# Reshaping a helical minibinder against a nucleotidyltransferase domain

The starting design is a 77-residue minibinder that lays two helices against a polymerase beta nucleotidyltransferase domain-containing protein from the Parcubacteria group.

Target: MISVPLLSQEFAELASERGLVLGVLFGSQATGKTHAQSDIDIGFIAERRLGLREIAELQEELMTKTGYGNIELVDLKNAPPLLLKKVAEEGVLLYEQEVDLFNRFKVYSIKLYMEARPLYKLQGASIQSFIKRHA

Starting binder: SREARIRAILRRRYRRLVAAYKADLQLLEELIPELEPNRGDPARYREYLEQIGQIMAQIEEILRQIEEILAELEAQQ

On the binder's first helix, Ile6, Ile9 and Leu10 cover the target helix spanning Ala56 to Met63, while Arg12, Arg13 and Arg16 meet an acidic patch formed by target Asp39 and Glu72. The second helix reaches target Leu52, Arg117 and Phe130.

Every structure and outcome here reflects how a computational model sees the interface, and none comes from an experiment. Each variant applies swaps to the baseline, the best binder so far, and is compared with it.

## p.Arg16His, p.Met56Phe and p.Ile59Met

These three swaps leave predicted binding about unchanged, and none is kept. Binder His16 lacks arginine's salt bridges to target Asp39 and Glu72, and both second-helix positions lose contact with target Phe130 as the pose shifts. The contacts do not explain why this costs so little.

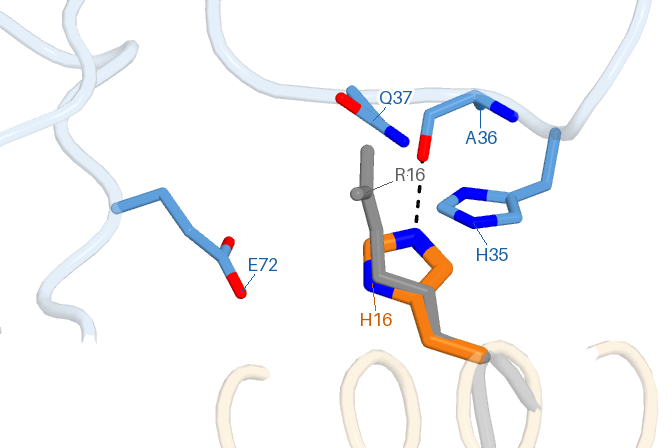
The p.Arg16His swap near target Gln37 and Glu72, with the old binder overlaid on the new pose (old side chain gray, new orange, target blue). Dashes in these pictures mark polar contacts in a single prediction; the text goes by what most predictions agree on, which may be fewer bonds.

## p.Glu3Asn and p.Ile9Val

With Asn3 and Val9, the binder is predicted to bind far worse and cannot be placed reliably. In the baseline, which stays, Glu3 pairs with target Arg53 and Ile9 rests against target Ala56, Gln59, Glu60 and Met63. Without a trustworthy structure, the cause remains open.

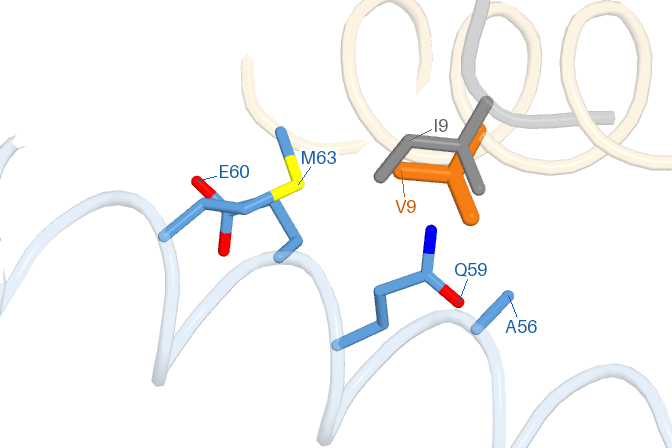
The p.Ile9Val swap beside target Ala56, Gln59, Glu60 and Met63.

## p.Tyr45Phe and p.Glu72Gln

The calculation strongly disfavors this second-helix pair, which is dropped. Binder position 45 has no stable target contact either way, and Gln72 leans on target Arg53 as glutamate did. Removing a negative charge near arginine may matter, and contacts with target Met63 and His134 lapse elsewhere, but the size of the loss is hard to explain.

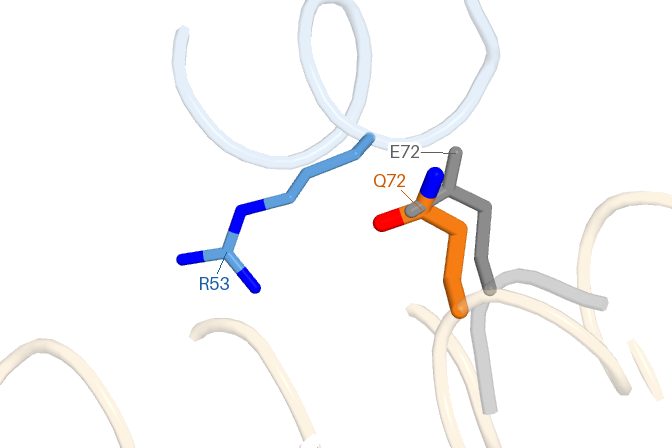
The p.Glu72Gln swap next to target Arg53.

## p.Glu3Asp and p.Leu25Phe

Predicted binding is reduced by these first-helix swaps, so the baseline stands. Binder Asp3 keeps the salt bridge to target Arg53, and the larger Phe25 reaches target Ile131 and His134. However, the second helix loses contacts with target Leu52 and Arg53, suggesting a local gain paid for elsewhere.

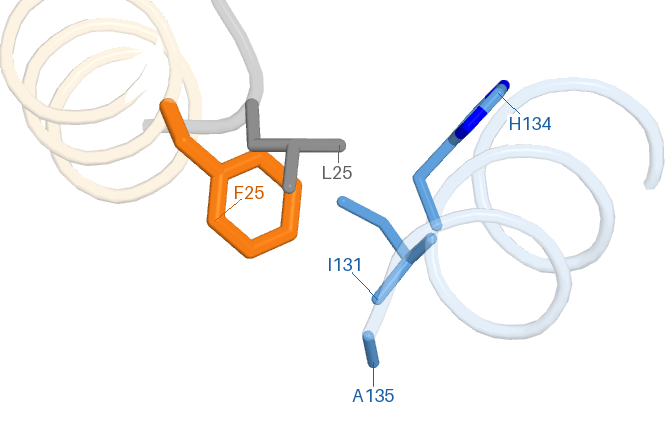
The p.Leu25Phe swap with target Ile131, His134 and Ala135.

## p.Ile6Val and p.Gln54Glu

This pair is predicted to weaken binding and is discarded. Binder Val6 retains target Glu57 and Glu60 and adds Ala56, while position 54 merely grazes target Tyr113 instead of Ala116. A hydrogen bond from binder Glu60 to target His134 disappears, but neither swap can be singled out.

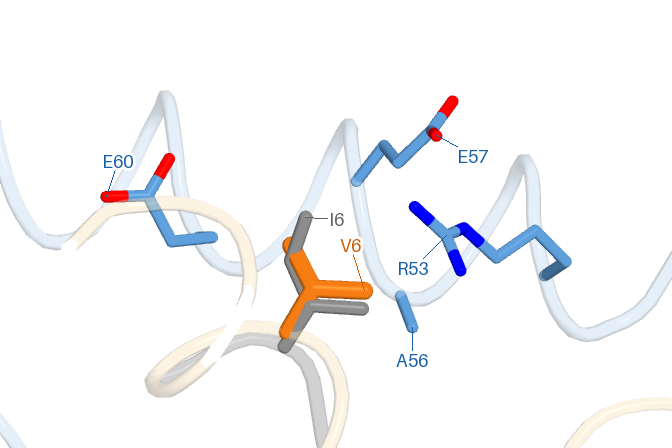
The p.Ile6Val swap among target Arg53, Ala56, Glu57 and Glu60.

## p.Arg46Asp and p.Gln76Ser

The variant with Asp46 and Ser76 is predicted to bind better and becomes the baseline. Neither original residue, at opposite ends of the second helix, holds the target. Now Asp46 forms a salt bridge with target Lys121, while Ser76 only brushes target Arg53. Replacing a positive charge with a negative one near lysine is a plausible benefit, though untested alone. Binder Leu49 also meets that lysine, and Gln54 gains a hydrogen bond to target Tyr113.

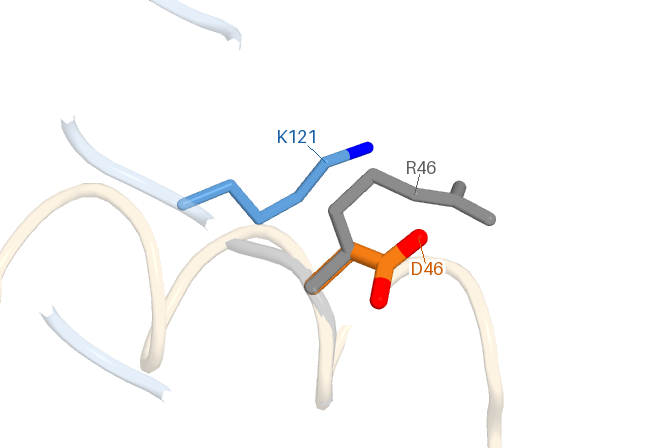
The p.Arg46Asp swap near target Lys121, with the old binder overlaid on the new pose.

## p.Arg16Tyr and p.Glu60His

These swaps are disfavored by the calculation and set aside. Binder Arg16 bridges to target Asp39, Asp41 and Glu72 in the baseline, and binder Glu60 to target Arg133. Neither replacement finds a steady partner, and the pose moves. Losing charge pairs on both helices at once may be responsible.

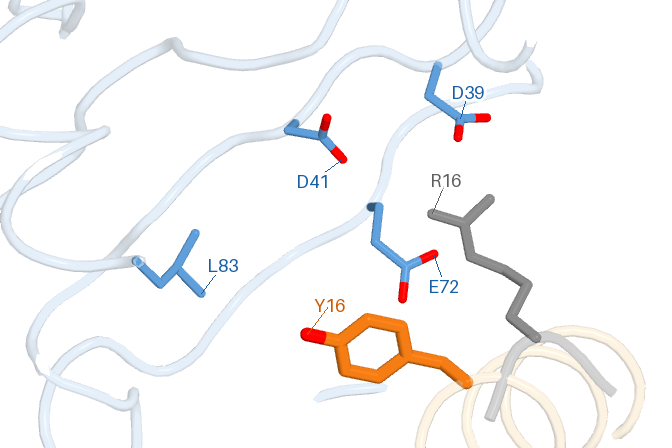
The p.Arg16Tyr swap with target Asp39, Asp41, Glu72 and Leu83.

## p.Arg2Glu and p.Ile69Gly

Predicted binding falls sharply with Glu2 and Gly69, and neither is retained. Binder position 2 loses its salt bridge to target Glu60, and position 69 nearly lets go of target Leu52. Binder Arg13 also loses its polar contacts. Both swaps could contribute: one brings an acid toward an acidic surface, while glycine removes a nonpolar side chain and tends to destabilize helices.

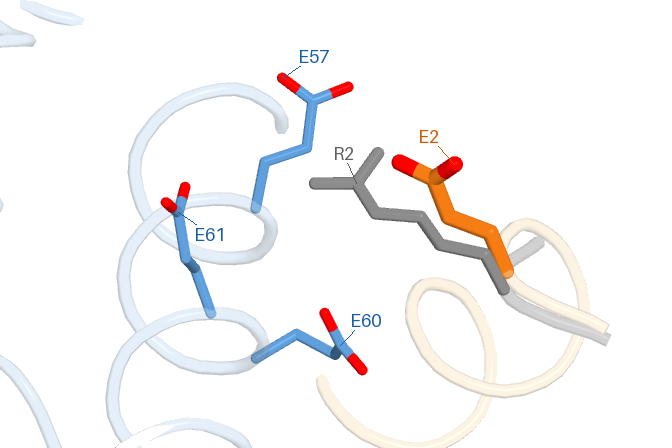
The p.Arg2Glu swap near target Glu57, Glu60 and Glu61.

## p.Ile6Tyr, p.Leu28Ser and p.Ile59Val

This triple variant is predicted to bind worse, leaving the baseline in place. Binder Tyr6 lies against target Arg53 and Ala56 rather than Glu57 and Glu60, and neighboring Ile9 loses part of its packing. The smaller Ser28 and Val59 both leave target Phe130. Added bulk at one site and lost nonpolar cover at another may each matter.

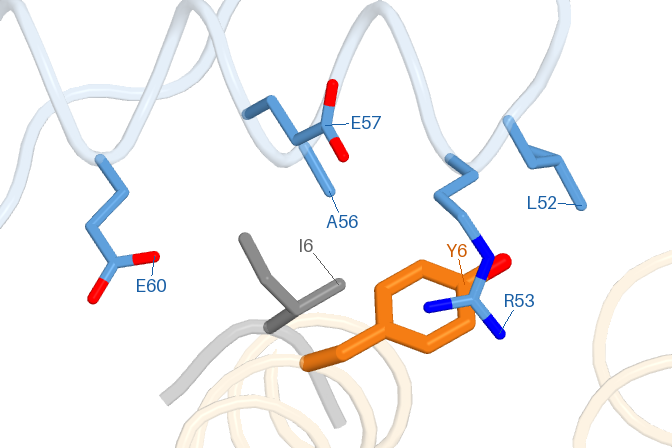
The p.Ile6Tyr swap beside target Arg53, Ala56, Glu57 and Glu60.

## p.Glu3Trp and p.Asp46Glu

With these swaps, predicted binding is essentially unchanged, as is the baseline. Binder Trp3 replaces a salt bridge to target Arg53 with packing against it. Glu46 preserves the bridge to target Lys121, suggesting that either acid can serve there.

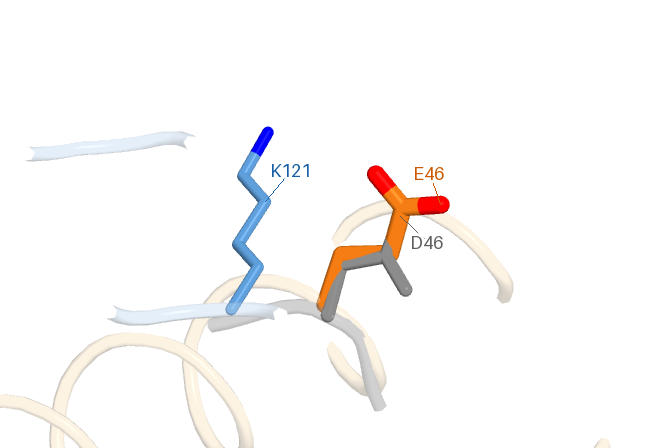
The p.Asp46Glu swap next to target Lys121.

## p.Ile9Tyr and p.Leu49Tyr

Two tyrosines are predicted to weaken binding greatly and are rejected. Baseline Ile9 fits against the target helix around Ala56, and Leu49 against target Lys121. The rings may be too bulky for one or both sites, but the variant yields no dependable pose to confirm this.

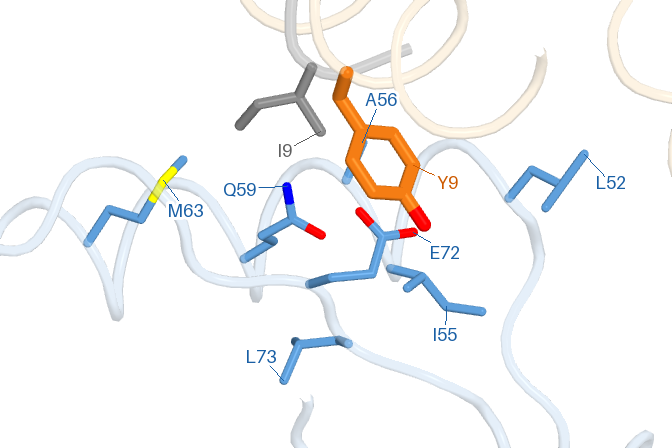
The p.Ile9Tyr swap among target Ile55, Ala56, Gln59 and Met63.

## p.Arg16Lys, p.Gly53Tyr and p.Gln54Met

The calculation rates this trio about level with the baseline, which is kept. Binder Lys16 still pairs with target Asp39 and Glu72, though not Asp41. Tyr53 adds packing against target Tyr120, Lys121 and Ile127, and Met54 exchanges a hydrogen bond for nonpolar contact with target Leu82 and Tyr113. Broader contact need not improve predicted binding.

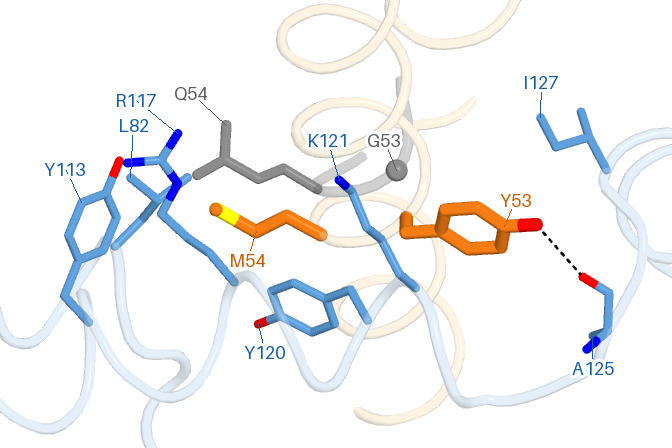
The p.Gly53Tyr and p.Gln54Met swaps with target Leu82, Tyr113, Tyr120, Lys121 and Ile127.

## p.Arg13Glu and p.Leu63Lys

Glu13 and Lys63 together reduce predicted binding and are dropped. Binder Arg13 pairs with target Glu72 and hydrogen-bonds to target Gln59 and the Leu73 backbone; glutamate instead sets one acid close to another. Position 63 only skims target His134 in either form, so repulsion is the likelier cause.

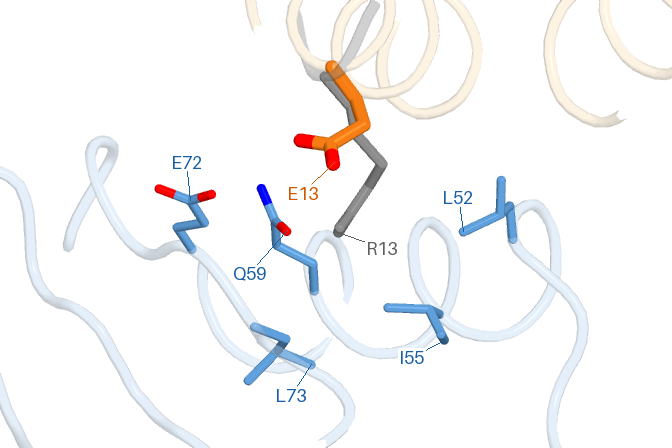
The p.Arg13Glu swap near target Gln59, Glu72 and Leu73.

## p.Arg13Met, p.Glu50Asn and p.Gln54Glu

This combination is predicted to bind about as well as the baseline and is not adopted. Binder Met13 gives up arginine's polar contacts but settles against target Ile55 and Ala56, which may compensate. Asn50 trades a salt bridge with target Arg117 for backbone hydrogen bonds, while Glu54 lacks glutamine's bond to target Tyr113.

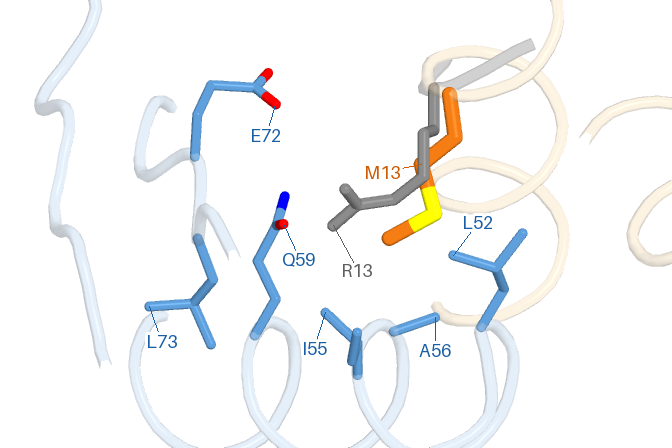
The p.Arg13Met swap beside target Ile55, Ala56, Gln59 and Glu72.

## p.Glu50Ile and p.Gln54Glu

Predicted binding is improved by this pair, and both swaps enter the baseline. Binder Ile50 forgoes the salt bridge to target Arg117 and lies against that residue and Lys121, whose long side chains offer nonpolar surface. Binder Glu47 takes over the bridge. Glu54 keeps the hydrogen bond to target Tyr113 and nestles among target Leu82, Tyr113 and Tyr120. Since p.Gln54Glu also appears in variants that bring no gain, any benefit seems to depend on its surroundings.

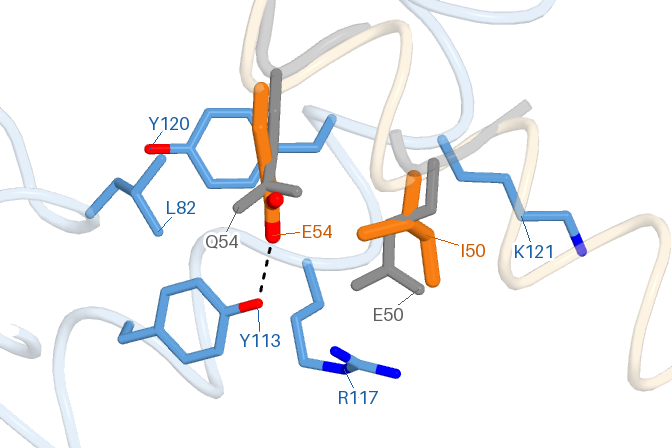
The p.Gln54Glu and p.Glu50Ile swaps with target Leu82, Tyr113, Arg117, Tyr120 and Lys121.

## p.Arg5Asp, p.Arg16His and p.Glu47Met

These three swaps are predicted to weaken binding and are left behind. Binder Asp5 turns a salt bridge with target Glu60 into a meeting of like charges. His16 offers only a hydrogen bond to target Glu72 in place of salt bridges, and Met47 abandons target Arg117. Poorer charge matching overall is a reasonable explanation.

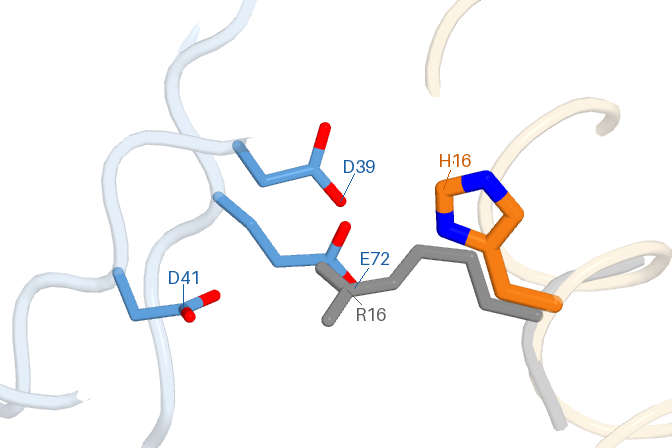
The p.Arg16His swap near target Asp39, Asp41 and Glu72.

## p.Arg16Asn and p.Leu63Tyr

Asn16 and Tyr63 make little difference to predicted binding, and the baseline holds. Binder Asn16 replaces the salt bridges with a hydrogen bond to target Glu72, and position 63 loses a marginal contact with target His134. Arg16 thus looks dispensable, hinting that the preceding variant suffers more from its other swaps.

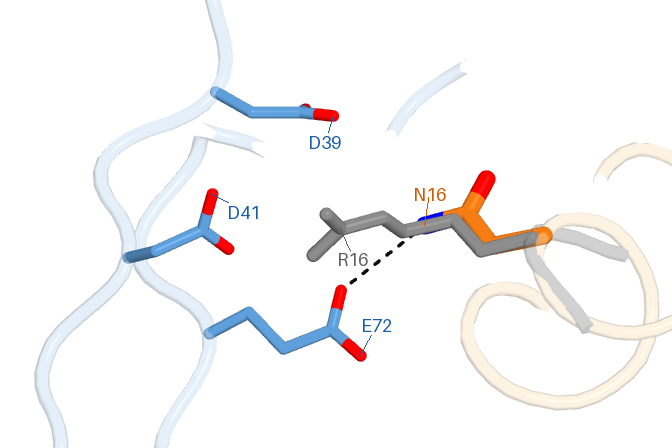
The p.Arg16Asn swap near target Asp39, Asp41 and Glu72.

## p.Glu3Asn, p.Ile9Val and p.Leu35Ala

The calculation favors these first-helix swaps, and all three are carried forward. Binder Asn3 holds target Arg53 by a hydrogen bond instead of a salt bridge, and Val9 keeps isoleucine's partners except target Met63. Ala35 makes only faint new contact with target Gln128, but nearby binder Ile32 gains a backbone hydrogen bond to that residue, and Glu36 pairs with target Lys132.

The first two swaps are strongly disfavored in the starting design. Ala35 may let the helix settle differently, or the revised second helix may supply support; these variants cannot separate the two.

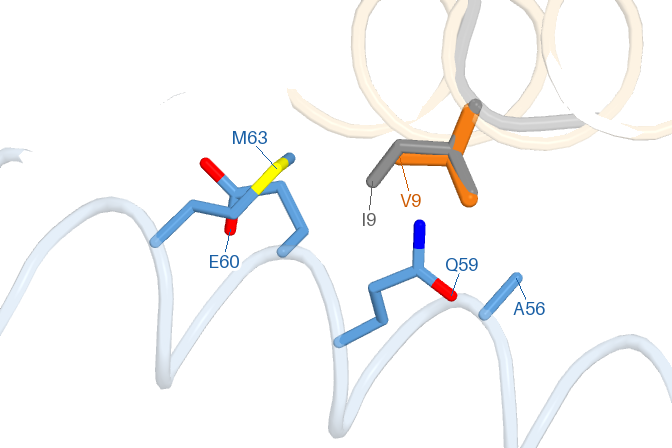
The p.Ile9Val swap beside target Ala56, Gln59, Glu60 and Met63.

## p.Gly53His and p.Glu54Tyr

With His53 and Tyr54, the binder is predicted to bind far worse, so neither is kept. Where glycine hardly reaches, His53 engages target Tyr120, Gln123 and Ile127, and Tyr54 extends glutamate's contacts to target Pro81, Ala116 and Arg117. Yet the first helix loses its bonds to target Gln128 and Lys132. Two adjacent rings may wedge it away, although the contacts leave so large a decline uncertain in origin.

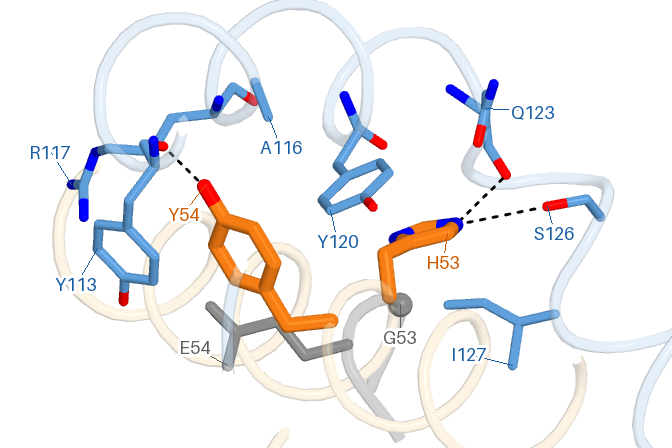
The p.Glu54Tyr and p.Gly53His swaps among target Tyr113, Arg117, Tyr120, Gln123 and Ile127.

## The resulting design and what the target wants

The best design combines p.Glu3Asn, p.Ile9Val, p.Leu35Ala, p.Arg46Asp, p.Glu50Ile, p.Gln54Glu and p.Gln76Ser. It is predicted to bind far better than the start, with a confidently modelled interface.

Final binder: SRNARIRAVLRRRYRRLVAAYKADLQLLEELIPEAEPNRGDPARYDEYLIQIGEIMAQIEEILRQIEEILAELEASQ

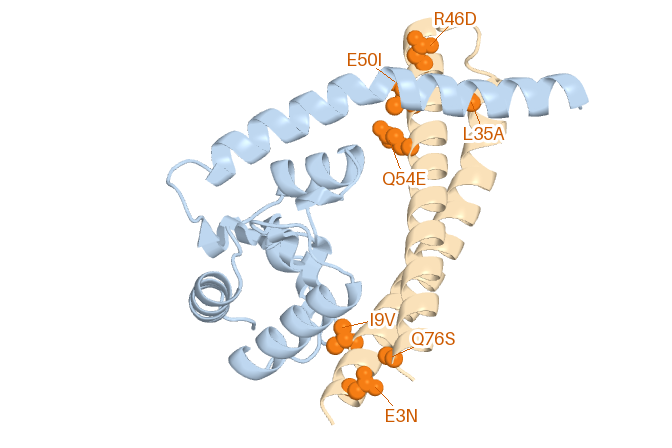
The final complex, with target pale blue, binder pale orange and side chains that differ from the start as orange spheres.

On the first helix, the predictions favor aliphatic side chains at binder positions 6, 9 and 10, covering the area around target Ala56. Arginines at 2, 5, 12 and 13 complement the surrounding target acids, although methionine is tolerated at 13 and position 16 need not be charged.

On the second helix, they favor acids at 46 and 47 for target Lys121 and Arg117, with nonpolar Leu49 and Ile50 alongside. In that setting binder Glu54 suits target Tyr113, while Ile69 covers target Leu52.

The calculation disfavors variants with acids at binder positions 2, 5 or 13, tyrosine at 6 or 9, glycine at 69, or rings at both 53 and 54. Each warning comes from combined swaps, and the same swap can fare differently in another background.